The target is UPF0235 protein FV233_02995 from Alphaproteobacteria.

Target sequence (possibly one domain of the protein): MRLTVRLTPRGGRDAVDGWIRDADGAPCLKVRVAAPPVDGAANTALERLIAGSLRIAAGAVQIVAGHQGRMKRLEITGVDDEALAKVFGVPG

Starting design, an antibody Fv with each chain numbered sequentially from its first residue: VH: QVKLVESGGGVVQPGRSLRLSCEASGFTISDSYMHWVRQAPGKGLEWVAVINGGYGYSYYADSVKGRFTISRDNSKNTVFMQMDSLRAEDTAVYYCHREGYHDPGGEDYWGQGTLVTVSS VL: DIQMTQSPSTLSASVGDRVTITCRASQFVYDDLAWYQQKPGKAPKLLIYKASSLASGVPSRFSGSGSETHFTLTISSLQPDDVATYYCQEYDSETVTFGQGTKVEIK

Folding the sequences together gives this model.
């Protein structure tokens, strides 16, 4: 399944902060990582955070778009909308 | 219990250098984003620089890039700012700041500032 | 660069009045918006973070609202202790931008 994530700057700790809407009103999951935005470290930390939150293998979460930006599109294998909502809640 | 104490301000001529220090107590800077924010006399707040206390990466305002360097020493729980090639427009009170936007209740801390005056 | 524009620049009101200060961002900043209070000769103090979350120890007469590009700080009943300059500040990028400030005075 596809998940849109916004990576906020200077996150402190790795955390999922809940749902927010982008400029078009589309839902995205707001997340923070402590890792710096260099050499893919922040992207790797993001994938691990989402996988850990869903209790799935790290390789089941892949960034497929937005590697250079704060808006990331994730592909998550083996998870449906109901499983995602159980962990992260539903968009408001 | 939390305290930030800035030091190293003073009066200097244009083109000279100063080094500011900010000693923290009551929290660990290695877990924090630490900032310098300045305020010229009678003016508003201007952000200057930030450092990640753990990883050590930093960002700067365009007005100070190439002249100012933020750094830290985690063993002393201290943030520094080396200010080179000082100009009259750098005259300000310089605040040390721990950002708290992501902490419950906003654990946001400021020092009382140190004055830097750049004049001939 | 994100520009933060506050309105008004100066505001005079009576004790007990409802006071509203607005802040506009030149770009979409989601809810990554803080409000600070600064009294003369003092360091700034965080009032509001995440656009609407009240910081610890801040009186409940302060509230924040808005998202995206338009934000409001409200003081429901102005007190003499609220005489200060107020700044909005975005934190939605690697860098930080403050608004120019709003000075609040008692008539």
């Amino acid at each position: 399944m596809r998940l849109t994530v916004r990576l906020t700057p200077r996150g402190g700790r790795d955390a999922v902060d809940g749902w927010i809407r982008d400029a078009d009103g589309a839902p995205c999951l707001k997340v923070r990582v402590a890792a710096p935005p260099v050499d893919g470290a922040a992207n790797t930390a993001l994938e691990r955070l989402i996988a850990g939150s869903l209790r799935i293998a790290a390789g089941a979460v892949q960034i497929v778009a937005g590697h250079q930006g704060r808006m990331k599109r994730l592909e998550i294998t083996g998870v449906d909308d109901e499983a995602l909502a159980k962990v992260f809640g539903v968009p408001g | 219990q939390v305290k930030l104490v800035e030091s190293g301000g003073g009066v200097v001529q244009p083109g000279r250098s100063l080094r500011l220090s900010c000693e923290a107590s009551g929290f660990t800077i290695s877990d924090s984003y630490m900032h310098w924010v300045r305020q010229a006399p009678g003016k508003g707040l201007e952000w200057v620089a930030v450092i990640n206390g753990g990883y050590g990466y930093s960002y700067y305002a365009d007005s100070v890039k190439g002249r100012f360097t933020i750094s830290r020493d985690n063993s002393k729980n201290t943030v520094f700012m080396q200010m080179d090639s000082l100009r009259a427009e750098d005259t300000a009170v310089y605040y040390c700041h721990r950002e708290g936007y992501h902490d419950p209740g906003g654990e946001d801390y400021w020092g009382q500032g140190t004055l830097v005056t750049v004049s001939s | 660069d994100i520009q933060m524009t506050q309105s008004p620049s100066t505001l005079s009101a009576s004790v007990g009045d409802r006071v509203t200060i607005t802040c506009r961002a030149s770009q979409f900043v989601y809810d990554d918006l803080a409000w600070y209070q600064q009294k003369p000769g003092k360091a700034p103090k965080l009032l509001i973070y995440k656009a609407s979350s009240l910081a610890s120890g801040v009186p409940s007469r302060f509230s924040g609202s808005g998202s995206e590009t338009h934000f409001t700080l409200t003081i429901s009943s102005l007190q003499p202790d609220d005489v200060a300059t107020y700044y909005c500040q975005e934190y939605d990028s690697e860098t930080v931008t403050f608004g120019q400030g709003t000075k609040v005075e008692i008539k």

All structures and binding effects described here are computed predictions; none has been measured.

## VH Tyr33 to His

Under VH Tyr33 to His, the interface with the target is predicted to become stronger. Position 33 lies in CDR-H1, where Tyr33 packs against target Arg10. His33 keeps that contact, so the contacts alone do not explain the gain. One possibility is that the smaller ring suits the space beside Arg10 better. His33 is carried forward into the parent sequence.

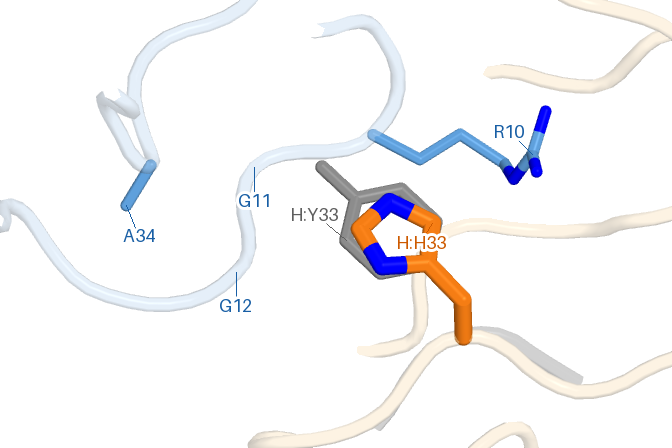
VH Tyr33 to His, with the old side chain in gray, the new one in orange and target residues Arg10, Gly11, Gly12 and Ala34 in blue. In every panel, a dashed line is a polar contact in that particular model; the text goes by what most predictions agree on, which may be fewer bonds.

## VL Tyr30 to Trp

When VL Tyr30 to Trp is introduced into the parent sequence, predicted binding to the target is weakened. In CDR-L1, Tyr30 packs on target Arg6, Ile20 and Asp22. Trp30 keeps Arg6 and Ile20, loses Asp22, and gains a side-chain hydrogen bond to the backbone of Arg21. Several VH contacts appear as well, so the contact list does not account for the loss. Trp is bulkier than Tyr and may simply fit less well. Tyr30 stays.

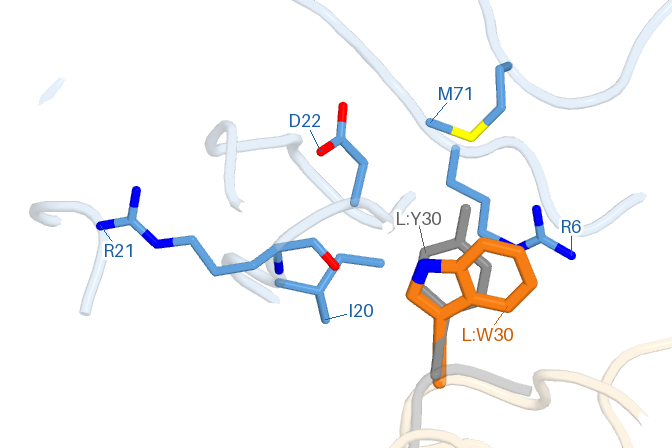
VL Tyr30 to Trp beside target residues Arg6, Ile20, Arg21, Asp22 and Met71.

## VL Tyr91 to Trp

Once the VL Tyr91 to Trp variant is considered, binding to the target is expected to decrease sharply relative to the parent sequence. Tyr91, in CDR-L3, makes only marginal contact with target Arg10. The variant has no reliably modelled placement, so its contacts cannot show what goes wrong. The larger Trp side chain may be hard to accommodate here. Tyr91 is retained.

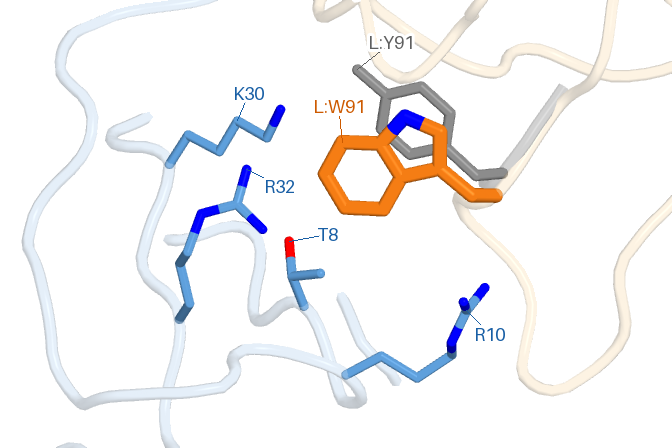
VL Tyr91 to Trp near target residues Thr8, Arg10, Lys30 and Arg32.

## VL Asp32 to Asn with VL Ser93 to Pro

If the binder is edited by VL Asp32 to Asn and VL Ser93 to Pro, it is predicted to bind the target far less strongly. In the parent sequence, Asp32 of CDR-L1 forms a salt bridge with target Lys30, and the backbone of Ser93 in CDR-L3 hydrogen-bonds to target Arg10. Asn is uncharged and cannot form that salt bridge, which probably contributes. The variant's own pose is too uncertain to read, however, and the two mutations cannot be separated. Neither is kept.

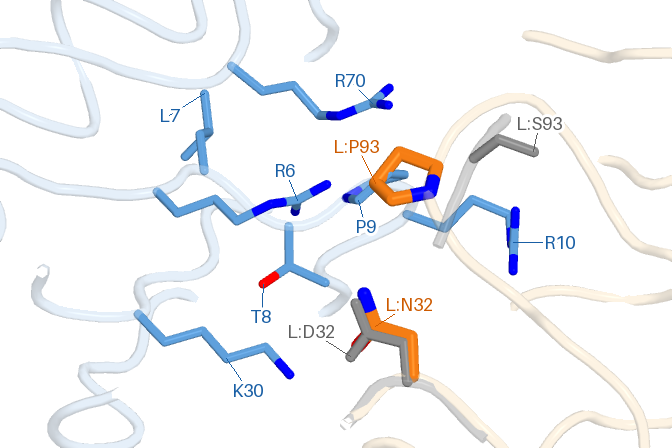
VL Asp32 to Asn and Ser93 to Pro, laid onto the parent's pose, with target residues including Arg6, Arg10, Lys30 and Arg70.

## VH Tyr55 to Met

I'd call VH Tyr55 to Met a clear loser for predicted binding to the target. Tyr55 sits in CDR-H2 and packs on target Ala35 and Pro36. Met is also largely nonpolar but has no aromatic ring, and the loss of that flat surface against Ala and Pro is a plausible cause. The variant's interface is not modelled with confidence, so its replacement contacts remain unknown. The parent sequence keeps Tyr55.

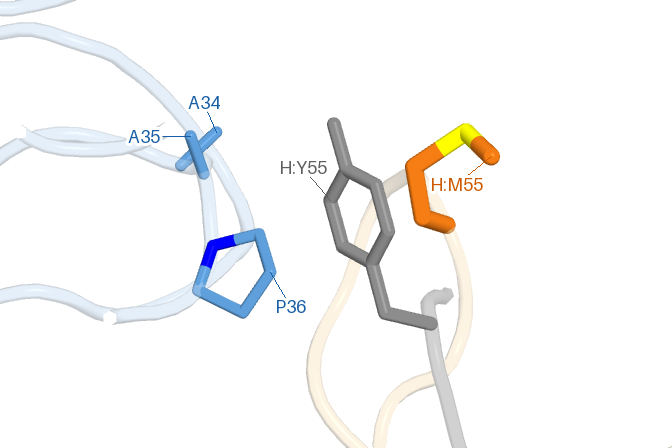
VH Tyr55 to Met against target residues Ala34, Ala35 and Pro36.

## VH His33 to Tyr with VL Glu94 to Ser

Mutant: VH His33 to Tyr with VL Glu94 to Ser; classification: predicted affinity-reducing. The first mutation restores the original CDR-H1 residue, and Tyr33 packs on target Arg10 and Gly12, where His33 reaches only Arg10. In CDR-L3, Ser94 keeps the backbone hydrogen bond to Arg10 but loses the salt bridge between Glu94 and target Arg70, since Ser carries no charge. The earlier comparison of Tyr33 with His33 also favors His, but the share due to Ser94 is unresolved. Both mutations are dropped.

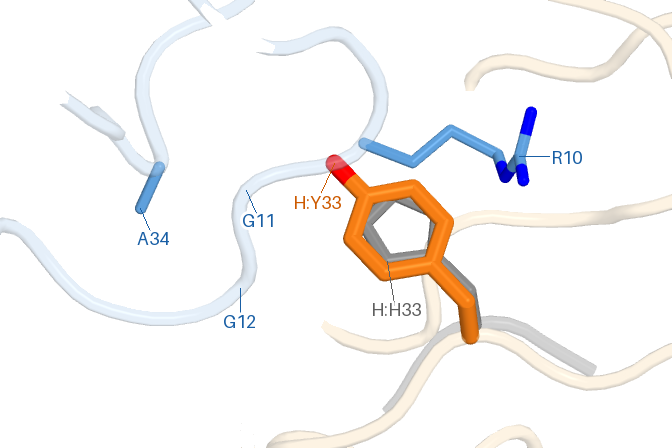
VH His33 to Tyr beside target residues Arg10, Gly11, Gly12 and Ala34.

## VH Ser32 to Gly with VH His33 to Val

Under VH Ser32 to Gly and VH His33 to Val, the interface with the target is predicted to become stronger. Both positions are in CDR-H1. Ser32 has no steady target contact and Gly32 only grazes Gly12, while Val33 still packs on Arg10 as His33 did. The larger changes are in CDR-H2: the Asn52 side chain hydrogen-bonds to the backbone of target Gly11, and Tyr57 packs on Arg10 and hydrogen-bonds to the backbone of Ala34. The VL Glu94 salt bridge with Arg70 is lost. The smaller side chains may let CDR-H2 settle closer, though neither can be credited alone. Both join the parent sequence.

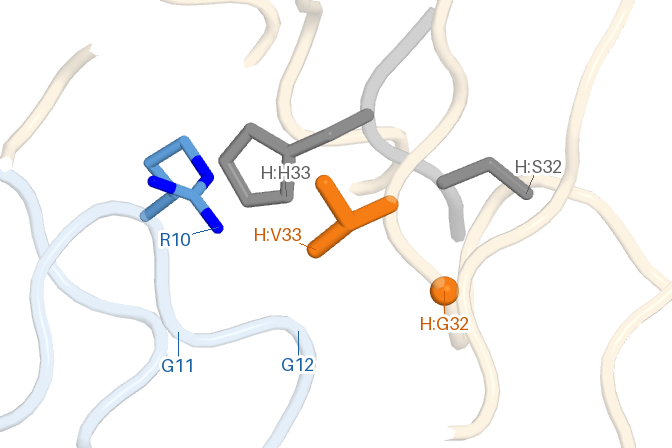
VH Ser32 to Gly and His33 to Val near target residues Arg10, Gly11 and Gly12.

## VH Gly32 to Ser with VH Tyr57 to Phe

When VH Gly32 to Ser and VH Tyr57 to Phe are introduced into the parent sequence, predicted binding to the target is weakened. Phe57 still packs on target Arg10, Pro36 and Pro37, but without a hydroxyl it loses the hydrogen bond to the backbone of Ala34. Ser32 makes no steady contact. Nearby, the Asn52 side chain switches its hydrogen bond from the backbone of Gly11 to that of Arg10. The lost Tyr57 bond may matter, but the pairing leaves this open. Gly32 and Tyr57 remain.

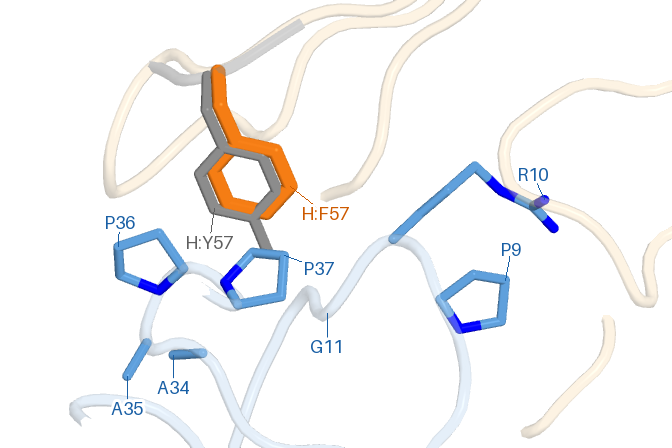
VH Tyr57 to Phe with target residues including Arg10, Ala34, Pro36 and Pro37.

## VH Asp31 to Thr

Once the VH Asp31 to Thr variant is considered, binding to the target is expected to stay level with the parent sequence. Asp31, in CDR-H1, lies at the edge of the interface, with marginal contact to target Gly12 and Arg13. Thr31 keeps only the slight touch on Gly12. So little contact is at stake that a small effect is unsurprising. The parent sequence keeps Asp31.

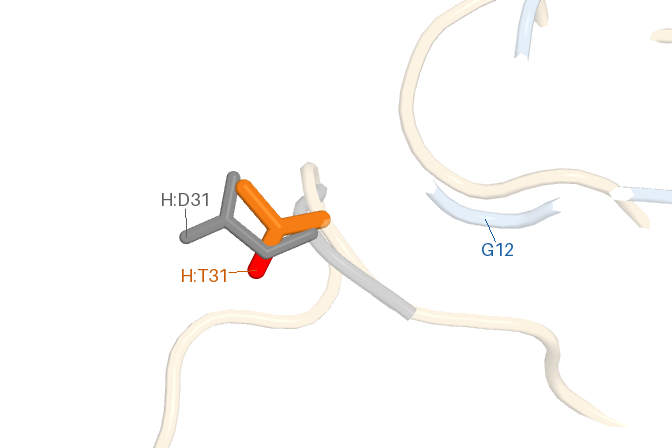
VH Asp31 to Thr near target residue Gly12.

## VH Gly32 to Ser with VH Asn52 to Leu

If the binder is edited by VH Gly32 to Ser and VH Asn52 to Leu, it is predicted to bind the target far less strongly. Asn52, in CDR-H2, hydrogen-bonds through its side chain to the backbone of target Gly11. Leu is nonpolar, cannot make that bond, and only brushes Pro9, Arg10 and Gly11. Val33, Val50 and Tyr57 of VH also stop packing on Arg10, while VH His35 and VL Tyr91 pick up contacts there. Losing the polar Asn52 is a likely contributor, though Ser32 is present too. Neither mutation is kept.

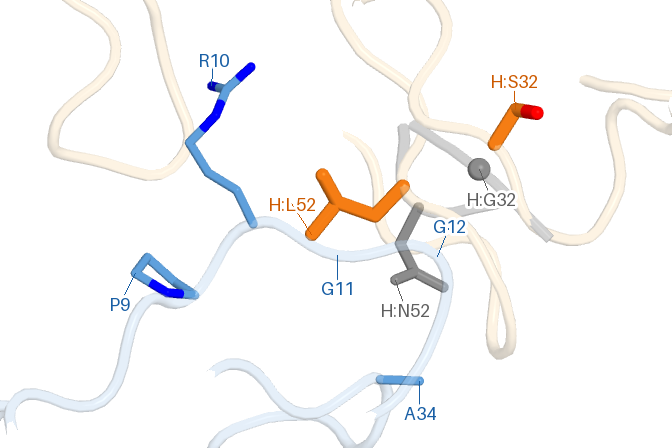
VH Gly32 to Ser and Asn52 to Leu around target residues Pro9, Arg10, Gly11, Gly12 and Ala34.

## VH Ser30 to Glu with VL Asp92 to Asn

I'd call VH Ser30 to Glu with VL Asp92 to Asn a loser for predicted binding to the target. In CDR-L3, Asp92 forms salt bridges with target Arg6 and Arg70. Asn92 still hydrogen-bonds to Arg6, but it has no charge to hold either salt bridge. Glu30, in CDR-H1, makes no steady contact. VH Asp103 also loses its salt bridge with target Arg32, while VL Glu94 gains one with Arg70. The missing charge at position 92 is the likelier cause, though not an isolated one. The parent sequence is unchanged.

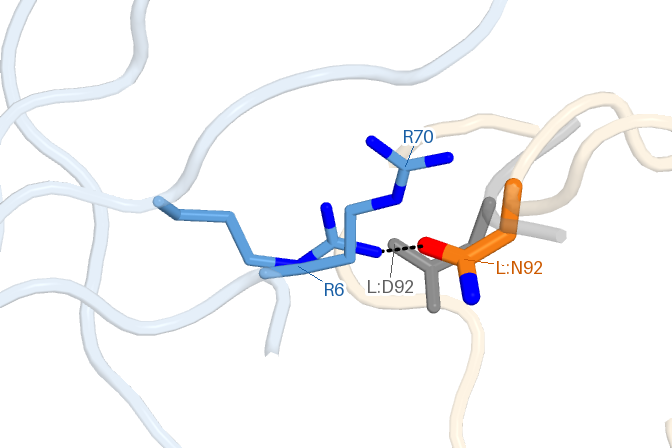
VL Asp92 to Asn beside target residues Arg6 and Arg70.

## VH Asp31 to Ser with VH Asn52 to Asp

Mutant: VH Asp31 to Ser with VH Asn52 to Asp; classification: predicted affinity-reducing. Asp52 loses the side-chain hydrogen bond to the backbone of target Gly11 and only grazes Gly12 and Ala34. Tyr57 also gives up its packing on Arg10 and its bond to the backbone of Ala34. Ser31 makes no steady contact. Since Thr is tolerated at position 31, the exchange of a neutral amide for a charged acid at position 52 is the likelier problem, but Ser31 is not tested alone. Both are set aside.

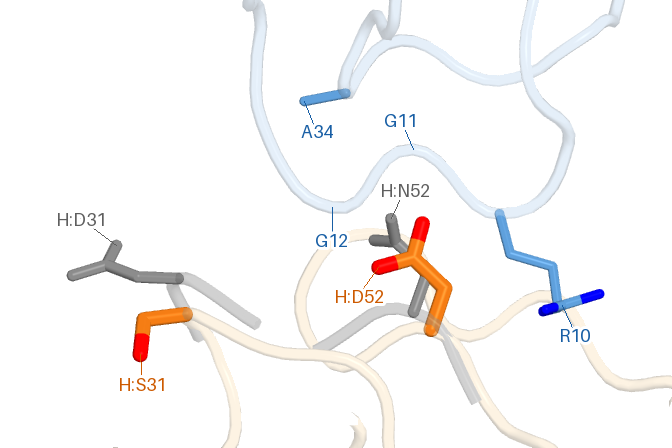
VH Asp31 to Ser and Asn52 to Asp near target residues Arg10, Gly11, Gly12 and Ala34.

## VL Tyr30 to Ile

Under VL Tyr30 to Ile, the interface with the target is predicted to become weaker. Tyr30 now packs on target Arg6, Ile20, Arg21 and Asp22 and hydrogen-bonds to Arg6. Ile30 keeps only the packing on Arg6 and Ile20. It has neither the aromatic ring nor the hydroxyl, which offers a simple explanation for the loss. Tyr30 remains in the parent sequence.

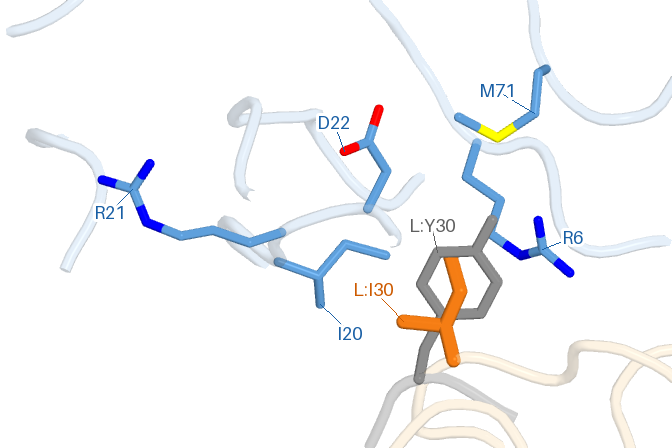
VL Tyr30 to Ile beside target residues Arg6, Ile20, Arg21, Asp22 and Met71.

## VH Val33 to Thr with VL Tyr91 to Met

When VH Val33 to Thr and VL Tyr91 to Met are introduced into the parent sequence, predicted binding to the target is weakened. Val33 packs on target Arg10, whereas the more polar Thr33 makes only light contact with Arg10, Gly11 and Gly12. Met91 touches Arg10 as marginally as Tyr91 does. VH Tyr57 also loses its packing on Arg10. The weaker contact at position 33 may contribute, but the pair cannot be divided. Val33 and Tyr91 stay.

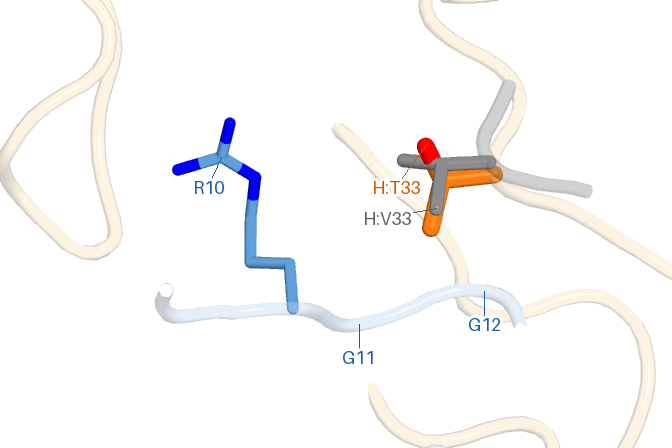
VH Val33 to Thr near target residues Arg10, Gly11 and Gly12.

## VH Gly54 to Lys

Once the VH Gly54 to Lys variant is considered, binding to the target is expected to increase relative to the parent sequence. Gly54, in CDR-H2, has no steady target contact, and Lys54 adds only a light touch on Ala34. Nearby, the Asn52 side chain gains a hydrogen bond to the backbone of Ala34, while Val33 no longer packs on Arg10. The new bond may help, but these modest changes explain the gain only in part. Lys54 is carried forward.

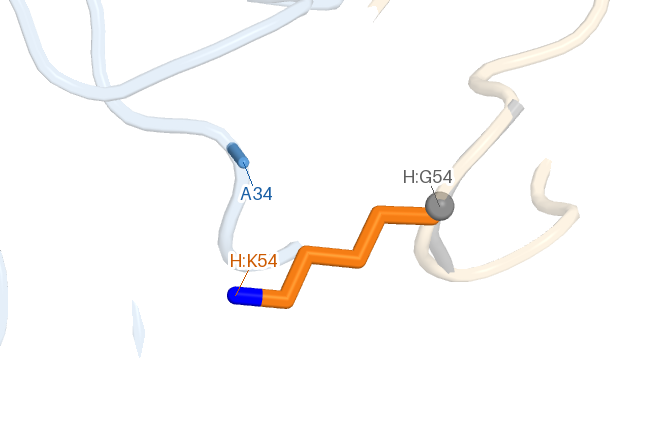
VH Gly54 to Lys near target residue Ala34.

## VH Tyr57 to Val with VL Asp31 to Gly

If the binder is edited by VH Tyr57 to Val and VL Asp31 to Gly, it is predicted to bind the target more strongly. On paper much is given up: Val57 keeps packing on target Pro36 but loses Arg10 and the hydrogen bond to the backbone of Ala34, and Gly31 loses the salt bridge with Lys30. In return, Val33 packs on Gly11, Lys54 packs on Ala34, and the backbone of VL Tyr30 hydrogen-bonds to Lys30. The contacts do not clearly explain the gain, but they suggest that the Tyr57 hydrogen bond is dispensable. Both mutations enter the parent sequence.

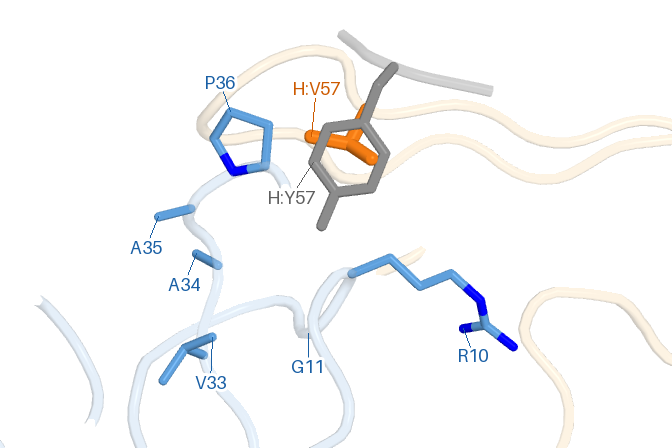
VH Tyr57 to Val with target residues including Arg10, Ala34, Ala35 and Pro36.

## VH Val33 to Tyr with VH Asn52 to Asp

I'd call VH Val33 to Tyr with VH Asn52 to Asp a loser for predicted binding to the target. Tyr33 packs on target Arg10 and Gly12 and hydrogen-bonds to the backbone of Gly12. Asp52, however, loses both side-chain hydrogen bonds that Asn52 makes to the backbones of Gly11 and Ala34. Lys54 and Tyr55 also lose their packing on Ala34. The added contacts at position 33 evidently do not compensate in the prediction, though the mutations' separate effects are unknown. Val33 and Asn52 are retained.

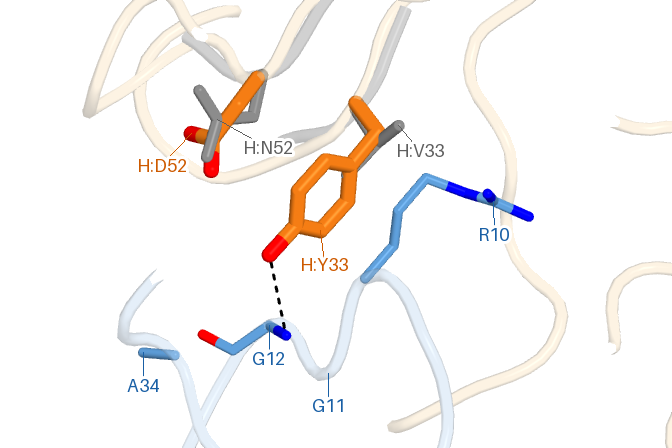
VH Val33 to Tyr and Asn52 to Asp, with the parent binder laid onto the new pose, near target residues Arg10, Gly11, Gly12 and Ala34.

## VH Val50 to Ala with VH Tyr59 to Asp

Mutant: VH Val50 to Ala with VH Tyr59 to Asp; classification: predicted affinity-enhancing. Both positions face target Arg10 from CDR-H2. Ala50 still packs on it, as does Asp59, which adds a salt bridge. That opposite charge is a reasonable source of the gain, although VH Glu99 loses its own salt bridge with Arg10, and Ala50 may also contribute. Both mutations are carried forward.

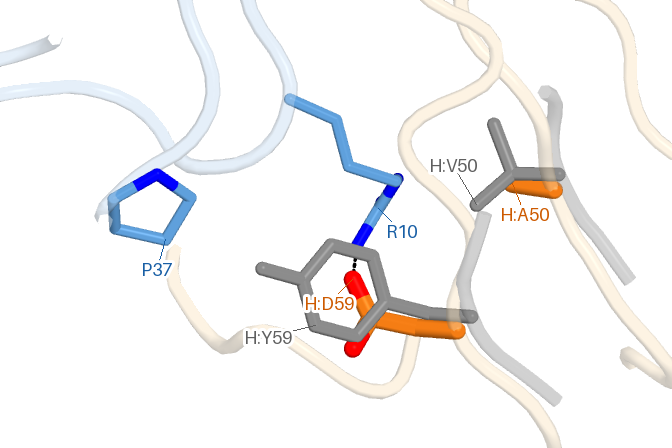
VH Val50 to Ala and Tyr59 to Asp near target residues Arg10 and Pro37.

## The final design

The best design overall is this last one. It combines Gly32, Val33, Ala50, Lys54, Val57 and Asp59 in VH with Gly31 in VL, and it is predicted to bind far more strongly than the starting design.

Final design: VH: QVKLVESGGGVVQPGRSLRLSCEASGFTISDGVMHWVRQAPGKGLEWVAAINGKYGVSDYADSVKGRFTISRDNSKNTVFMQMDSLRAEDTAVYYCHREGYHDPGGEDYWGQGTLVTVSS VL: DIQMTQSPSTLSASVGDRVTITCRASQFVYGDLAWYQQKPGKAPKLLIYKASSLASGVPSRFSGSGSETHFTLTISSLQPDDVATYYCQEYDSETVTFGQGTKVEIK

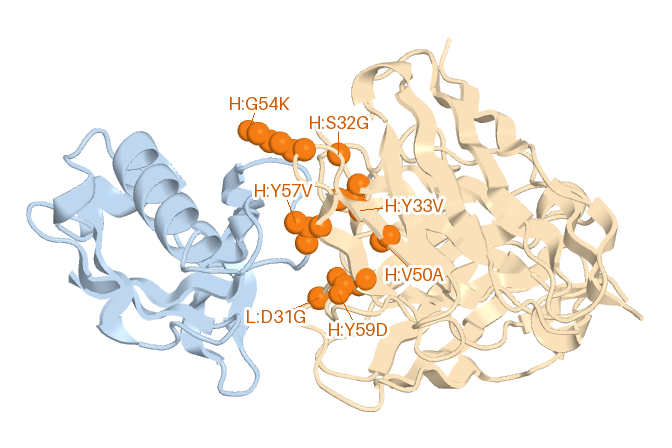
The whole final complex, with the target in pale blue, the binder in pale orange and the side chains that differ from the start shown as orange spheres.

## What this target wants from a binder

The predictions favor a binder that places acids against the target's basic residues and compact or aromatic side chains against its loops. In VL, Asp32 faces Lys30 and Asp92 faces Arg6 and Arg70. Neutral Asn at either position accompanies a predicted loss, though always alongside another mutation. In VH, Asp59 pairs with Arg10, in a gain shared with Ala50. Not every acid is needed: VL Asp31 gives way to Gly in a favorable pair.

Aromatic side chains matter most clearly at VH Tyr55, against Ala34, Ala35 and Pro36, and at VL Tyr30, beside Arg6 and Asp22. Single mutations at both are predicted to weaken binding, and at VL position 30 both larger Trp and aliphatic Ile do so. VL Tyr91 is also best left alone: Trp is predicted to be severely harmful, while Met is tested only in an unfavorable pair.

VH position 52 favors the neutral, polar Asn, which hydrogen-bonds to the backbones of Gly11 and Ala34. Leu and Asp both fare worse in the predictions, always in company. At VH position 33, His is favored over Tyr, and Val arrives in a favorable pair with Gly32. Lys54 helps on its own, for reasons only partly visible. VH position 57 accepts Val in a favorable pair, and VH position 31 tolerates Thr.

The predictions therefore advise against neutralizing the acids that face Lys30, Arg6 and Arg70, removing the aromatic ring at VH Tyr55 or VL Tyr30, or replacing VH Asn52. They also caution against judging a mutation by its number of contacts, since Tyr at VH position 33 makes more of them without a predicted benefit.